User: The site on Gp37, a protein from Pseudomonadota, is a hydrophobic patch of strand and helix, bordered by aspartates and exposed backbone. How does a binder cover the greasy part while satisfying the polar groups around it?

Target sequence: MLDAESHIRARLADITGVAGVHGLADFGQDGIAGRRLPALFVGADGYRVLDASSARCRVAVRWLVVVAVSNAARVREGDAARADASAIVREAFARLLGWQPTPAWQPMQPVSAPRPDYAAGTLLWPLAFETVEIIERTP

Starting minibinder, 63 residues: SNMTESERIMYLMQTIVILEIMIFDTKEAIRKGIGDRKKNKELLKKLQKELKETKKELEKLVK

The predicted pose of the binder on its target:
């Protein structure tokens, strides 16, 4: 079920301007001060049942991808080498839209995400996608 | 609603960022001898506890 995180992280790993792609659970482990920005943080944040029988169900697992960018560290100076949160967000979206993490899963579809927001000069910009998994009864 | 869980995750991430900055600032004040050393050490301990609790909650939500 949750091994899609490693596939999603690999899919996003070489986006221009991104210093690293981490698990969302790891956000608390190393702290933001110990990580280079811009960075992406990936994690599952719940699921909903699409349909179910006595033998199987289909679940849509929600994935959150949070782009973290330091607002103060990337002052535009002649536009030669700036980290642009919008460009990173667009590329992350483009890489996940319609993409199958494994052949067994339906293509990822975008869903509503919380608004972008700041915390002490750090911009956090969430993207949300769903993947569908079939779960079968264990007799 | 599932929207409240994603919003909660965002809130916890914001809180972690703020706490880490406050902890850094408090440690610097202690190191530099700025302000009341006893009060700053008490504040640091409180902030570190809050950070630990916040990280734990985030880990639970993101299984």
């Amino acid at each position: 079920m949750l091994d899609a995180e490693s596939h999603i992280r690999a899919r996003l790993a070489d986006i221009t301007g991104v210093a690293g792609v981490h698990g969302l659970a790891d956000f608390g482990q190393d702290g933001i001060a110990g990580r280079r920005l811009p960075a992406l943080f990936v994690g599952a944040d719940g699921y909903r049942v699409l349909d179910a029988s006595s033998a199987r169900c289909r679940v849509a697992v929600r994935w959150l991808v949070v782009v973290a960018v330091s607002n103060a560290a990337r002052v535009r100076e002649g536009d030669a080498a700036r980290a642009d949160a919008s460009a990173i967000v667009r590329e992350a979206f483009a890489r996940l839209l319609g993409w199958q993490p494994t052949p067994a899963w339906q293509p990822m579809q975008p869903v509503s995400a919380p608004r972008p927001d700041y915390a002490a000069g750090t911009l956090l910009w969430p993207l949300a996608f769903e993947t569908v998994e079939i779960i079968e009864r264990t007799p | 609603s599932n929207m409240t869980e994603s919003e909660r995750i965002m809130y916890l991430m914001q809180t972690i960022v703020i706490l880490e900055i406050m902890i850094f600032d408090t440690k610097e004040a202690i190191r530099k001898g700025i302000g009341d050393r006893k009060k700053n050490k008490e504040l640091l301990k409180k902030l570190q506890k809050e950070l630990k609790e916040t990280k734990k909650e985030l880990e639970k939500l993101v299984k």

Model: The starting design uses two helices. The first lays I9, M10, M13, I16 and V17 across the patch, which includes target L24, F27, F41, L64 and V66, while binder S6, Q14 and E20 make hydrogen bonds around the rim. The second helix rests against target L24, F27 and G28. All structures and binding outcomes here are computed, and none is measured.

User: What does Q14A/E20V do to the first helix?

Model: Predicted affinity decreases sharply against the reference, meaning the best design so far, here the start. Binder Q14 hydrogen bonds to target D117, and binder E20 to the backbone of target I32 and A33. Neither new side chain can make such bonds, and the variant has no reliable placement. Losing polar anchors is a plausible cause, though this step cannot apportion the loss.

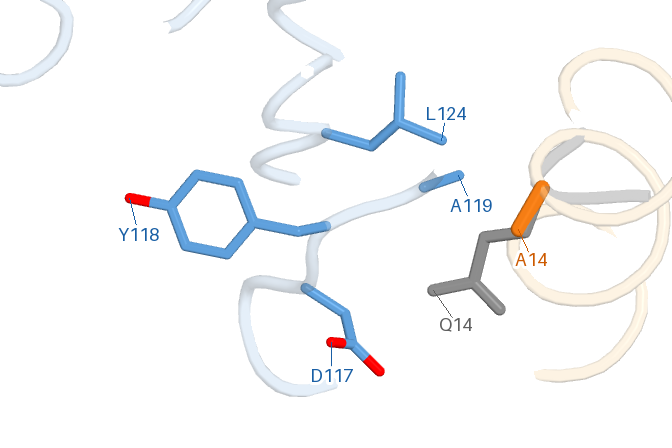
Q14A near target D117, Y118 and A119, with the variant laid onto the earlier pose, the old side chain gray, the new one orange and target residues blue. Each close-up shows one of several predicted models, with close polar atoms joined by dashes; only those that persist from model to model count as bonds in the text.

User: And M13F on its own?

Model: It scores far below the reference. Binder M13 sits at the centre of the patch, against target L24, F27, F41 and V66, and with phenylalanine no convincing complex emerges. Both residues are hydrophobic, so shape probably matters: methionine can bend into a space that a rigid ring may not fit.

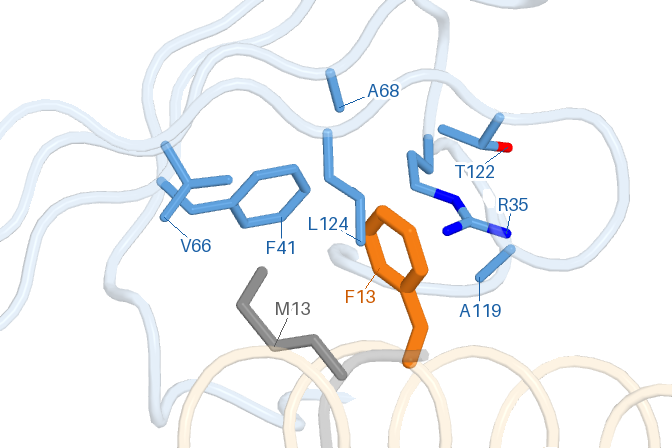
M13F among target residues including F41, V66 and L124.

User: How does I9N/I18W fare?

Model: There is a large decrease in predicted affinity, and the binding mode becomes uncertain. Binder I9 lies against target L24 and L64, while binder I18 only grazes target A119. Asparagine would put a polar amide beside two leucines, and tryptophan would add bulk at the rim. Either could be responsible.

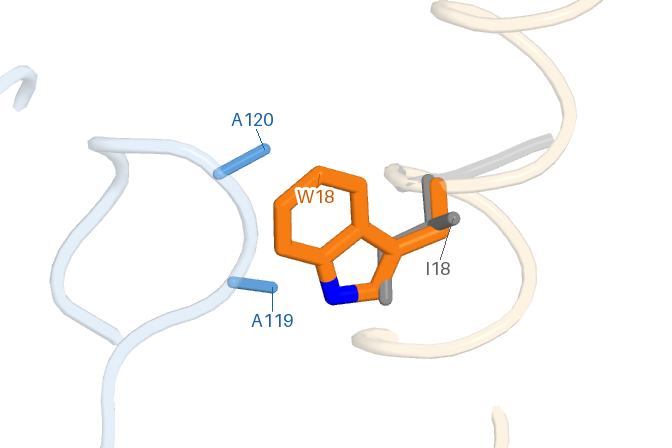
I18W beside target A119 and A120, with the variant laid onto the earlier pose.

User: What about E7D/V17A?

Model: This pair scores below the reference. Both side chains shorten: D7 keeps only a trace of the contact with target P114, and A17 loses target F27 and just brushes I32 and A119. Binder M3 gains contacts with target S112, A113 and P114, but these apparently do not make up for the looser fit.

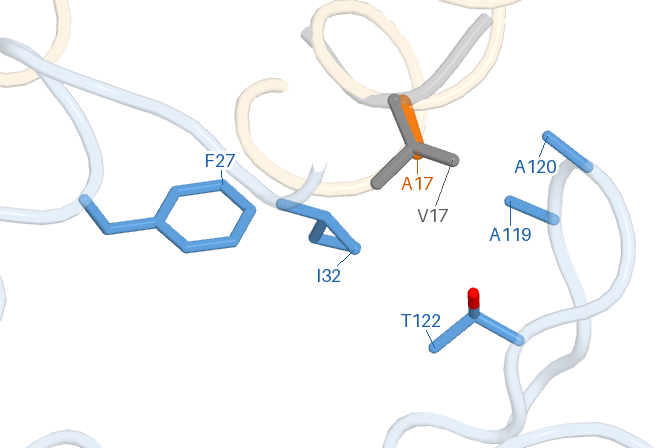
V17A with target F27, I32, A119 and A120.

User: What happens with S6R/V17M?

Model: Predicted affinity decreases greatly. In the reference, binder S6 hydrogen bonds to target D45 beside P114, and binder V17 fits between target F27, I32 and A119. Longer side chains may crowd either spot, but the variant gives no dependable structure in which to check.

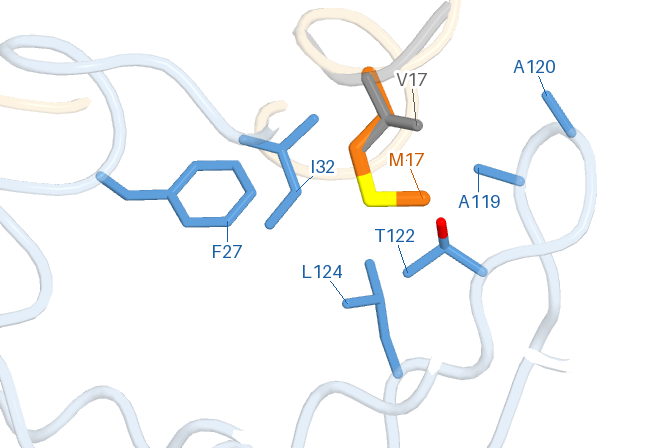
V17M near target F27, I32 and A119, with the variant superposed on the earlier pose.

User: What does Q14A do alone?

Model: It scores below the reference. The hydrogen bond to target D117 disappears, and the binder settles differently, with A14 against target F41. In this design, the glutamine's bond may help hold the helix in register.

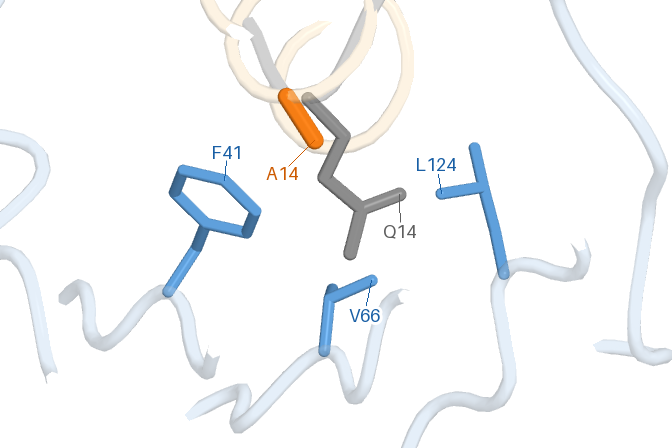
Q14A with target F41, V66 and L124, the old binder laid onto the new pose.

User: And Q14M/V17I?

Model: Predicted affinity decreases, so the start remains the reference. The binder again shifts. M14 meets target L24, F41 and V66, which are partners of binder M13 in the reference, and I17 meets target F27, I32 and F41. A greasy residue at position 14 may draw the helix into a less favorable arrangement, although the isoleucine could contribute.

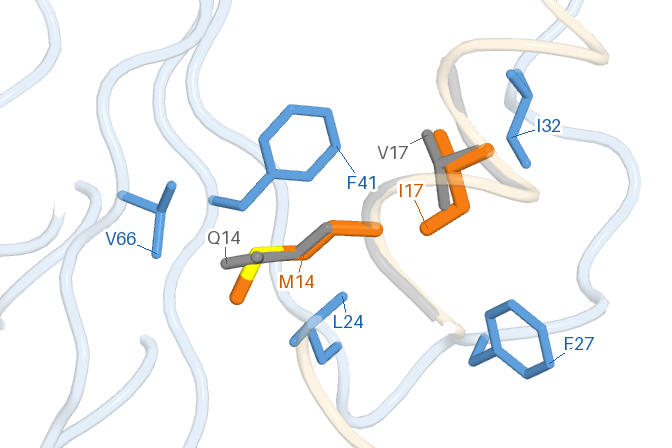
Q14M/V17I with target L24, F27, I32, F41 and V66, the old binder laid onto the new pose.

User: What does E59R do, on the second helix?

Model: Predicted affinity increases greatly, and this variant becomes the reference. Binder E59 hardly reaches target A25 and Q29, whereas arginine lies along target G28 and Q29 and hydrogen bonds to the G28 backbone. Its length and its ability to donate to a carbonyl probably explain the gain. Elsewhere, binder I21 picks up target A120, and binder Q14 loses its bond to target D117.

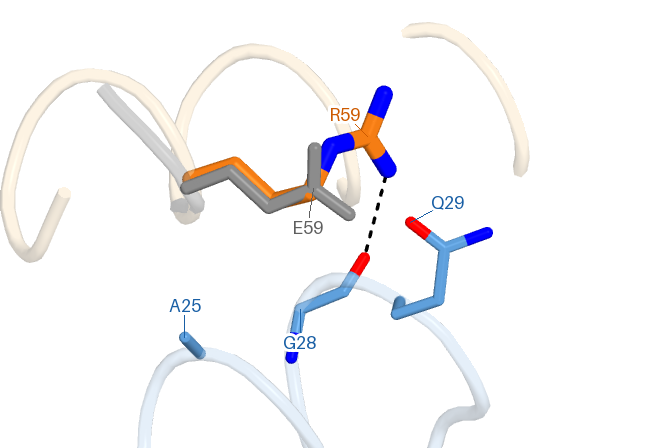
E59R beside target A25, G28 and Q29.

User: With R59 in place, how does V17M/E20T compare?

Model: It scores far below the new reference and finds no well-defined position on the target. Binder V17 normally touches target I32 and A119, while binder E20 bonds to the backbone of target I32 and A33. Threonine is probably too short to replace that carboxylate, and methionine may be too long for its space. The step does not separate the two.

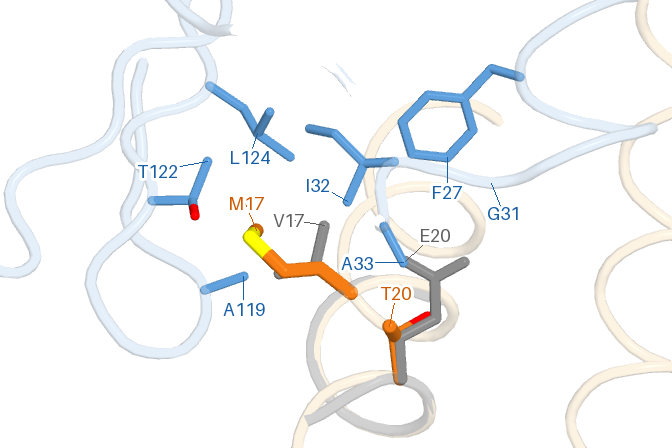
V17M/E20T near target G31, I32, A33 and A119, with the variant laid onto the earlier pose.

User: Where does S6T/M10L land?

Model: Predicted affinity is essentially unchanged, and the reference stays. Binder T6 keeps serine's hydrogen bond to target D45 and adds one to target R62. Binder L10 still covers target V66, P114 and P126 but lacks methionine's contact with L124. Meanwhile, binder E5 comes close to the like charge of target D45, and binder R59 slips off target Q29. The gains and losses may cancel.

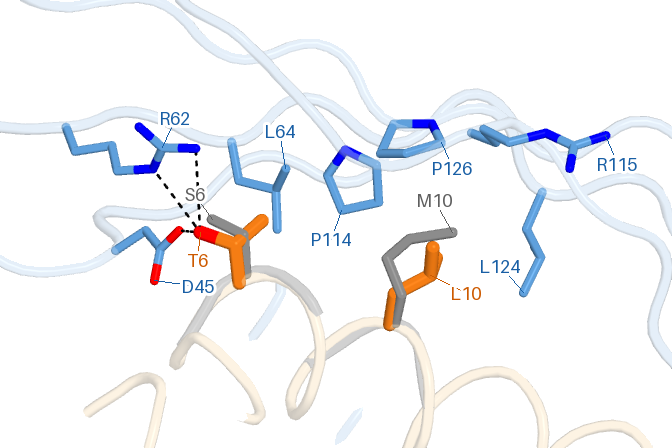
S6T/M10L with target D45, R62, L64, P114, L124 and P126.

User: What is the effect of I9E?

Model: Predicted affinity decreases steeply, with no trustworthy bound structure. Binder I9 rests on target D45 and L64 in the reference, so glutamate would bring a negative charge next to both an aspartate and a leucine. Together with the earlier variant carrying asparagine, this suggests that position 9 needs a nonpolar side chain.

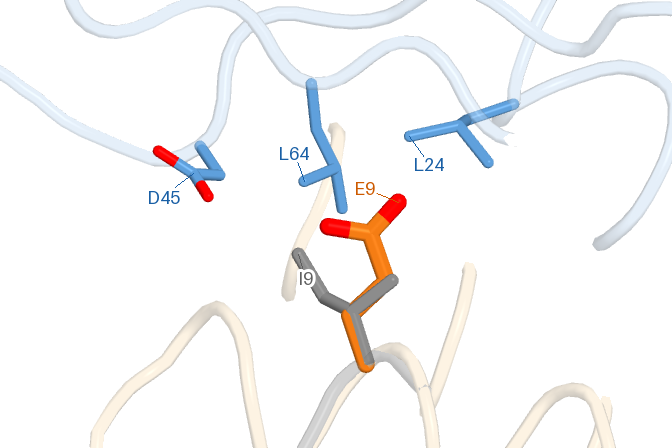
I9E near target L24, D45 and L64, with the variant laid onto the earlier pose.

User: How about E5V/I18R?

Model: This pair scores above the reference, and both replacements are carried forward with R59. Binder E5 only skims target D45, while valine sits against it with no charge to repel it. Binder R18 keeps isoleucine's contact with target A119 and adds a hydrogen bond to the backbone of target Y118. Either change could help, and neither is tested alone.

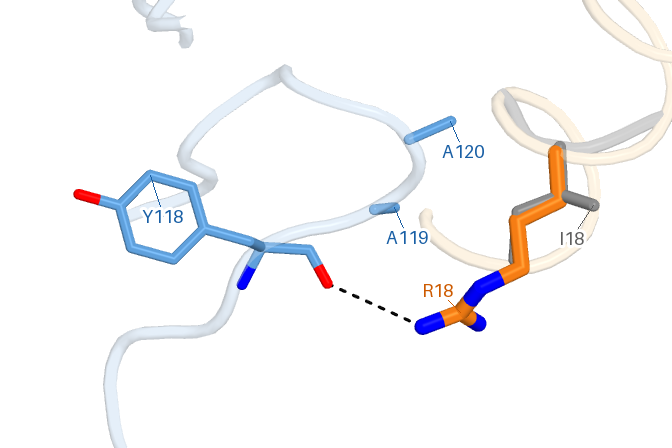
I18R beside target Y118, A119 and A120.

User: What follows from S6E/L58P?

Model: A large decrease in predicted affinity, and no settled binding mode. Glutamate would face target D45 with a like charge where binder S6 offers a hydrogen bond. Binder L58 covers target F27 and G28, and proline, which lacks a backbone NH, would probably distort the second helix there. Either problem might be enough.

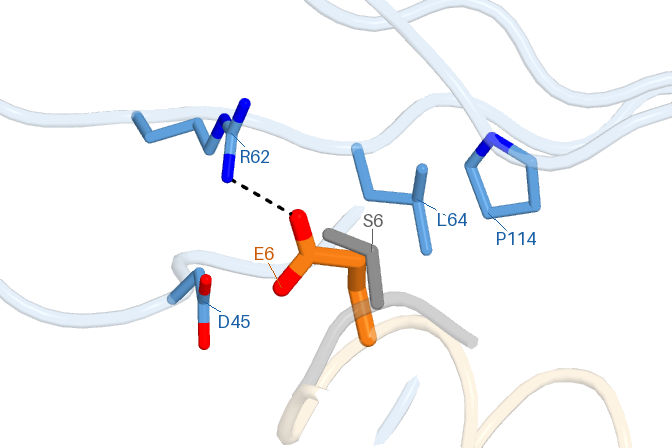
S6E with target D45, R62, L64 and P114.

User: And Q14I/V17I?

Model: The variant scores far below the reference. Binder I14 gives up glutamine's contact with target A119 and scarcely reaches D117 and L124. Binder I17 also leaves target A119, keeping I32 and adding F27, F41, V66 and L124, while binder E20 loses its packing against target A33. Extra hydrophobic contact is no guarantee of a better fit: here it may come at the expense of the rim.

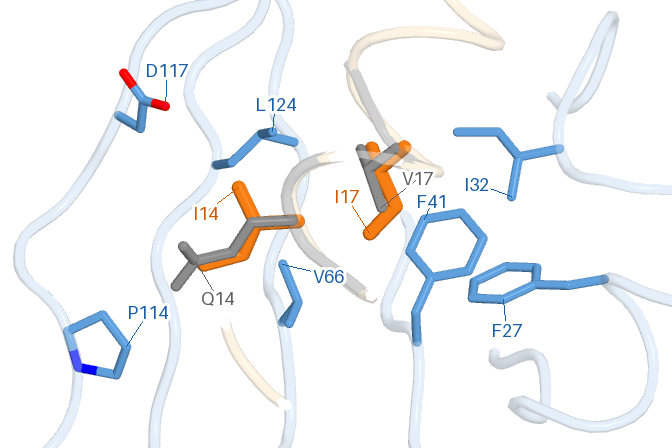
Q14I/V17I with target F27, I32, F41, V66, D117 and L124, the old binder laid onto the new pose.

User: What does K63Q change?

Model: It scores about level with the reference and is not kept. Position 63 is the binder's C-terminal residue, and neither lysine nor glutamine makes a lasting contact with the target, which probably explains the indifference.

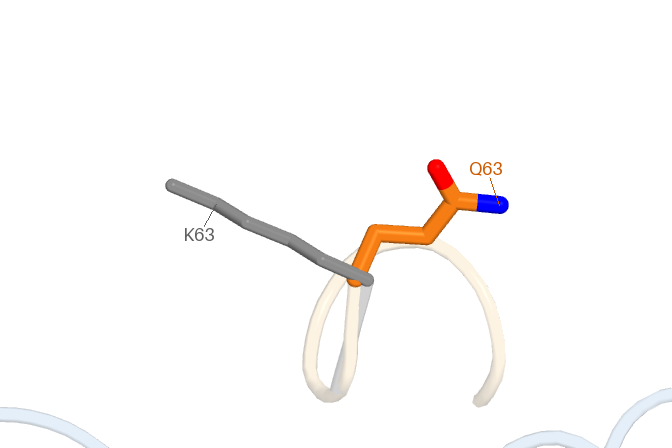
K63Q, with no target residue near enough to be drawn.

User: How does V5I/K41E compare?

Model: Predicted affinity holds roughly steady, so the reference stands. Binder I5 leans on target D45 just as valine does. Binder position 41, on the second helix, has no consistent target partner with either charge.

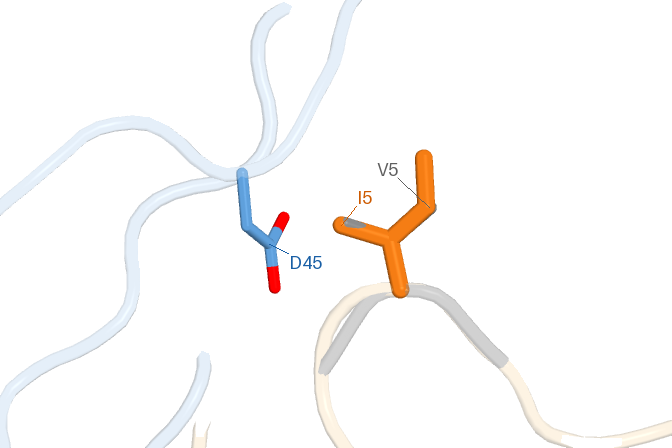
V5I beside target D45.

User: What happens with Q14A/I21K?

Model: Predicted affinity increases, and the pair joins the reference. Binder Q14 lies against target A119, whereas A14 only brushes target D117, A119 and L124. Binder K21 touches target A120, as isoleucine does. The new contacts appear elsewhere: binder R18 forms a salt bridge with target D117, and binder I9 regains target L24.

Q14A alone scores below the start, where glutamine bonds to target D117. Here that bond is already gone, and alanine may leave room for the arginine to reach the aspartate. That is an inference, since the lysine could also contribute.

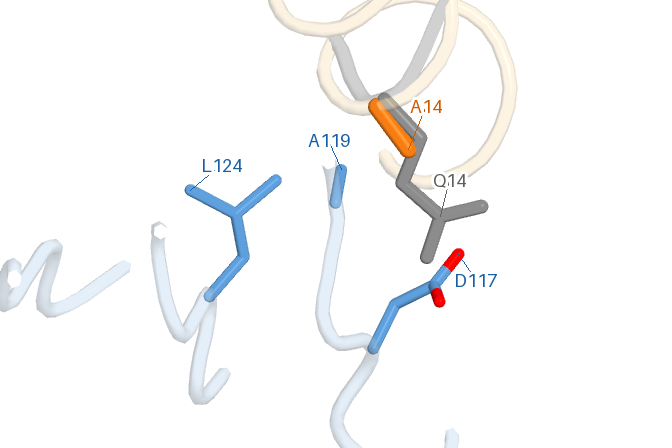
Q14A near target D117, A119 and L124.

User: Which design comes out best overall?

Model: The one carrying E5V/Q14A/I18R/I21K/E59R. It scores far above the start, and its interface is predicted with confidence.

Final sequence: SNMTVSERIMYLMATIVRLEKMIFDTKEAIRKGIGDRKKNKELLKKLQKELKETKKELRKLVK

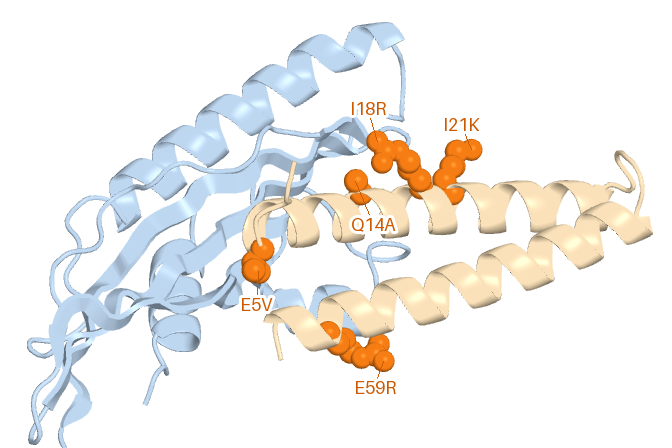
The whole final complex, with the target pale blue, the binder pale orange and the side chains that differ from the start as orange spheres.

User: So what does this target want from a binder?

Model: The predictions favor a closely fitted aliphatic face over the hydrophobic patch: binder I9, M10, M13, I16 and V17, backed by L58 and V62. Position 13 prefers flexible methionine to phenylalanine, and position 9 prefers a nonpolar side chain. Every variant that replaces V17 scores lower, though each has a second replacement too.

Around the rim, they favor polar groups matched to particular partners: a small hydroxyl at binder position 6 for target D45, glutamate at 20 for the backbone of target I32 and A33, arginine at 18 for target D117 and Y118, and arginine at 59 for the backbone of target G28, the clearest single gain. Valine or isoleucine suits position 5, and alanine suits position 14 in the company of R18 and K21. Binder positions 41 and 63 appear tolerant.

The predictions argue against acidic side chains near target D45, added bulk in the centre of the patch, larger greasy residues at position 14, proline in a contacting helix, and removing a polar anchor when nothing takes over its job.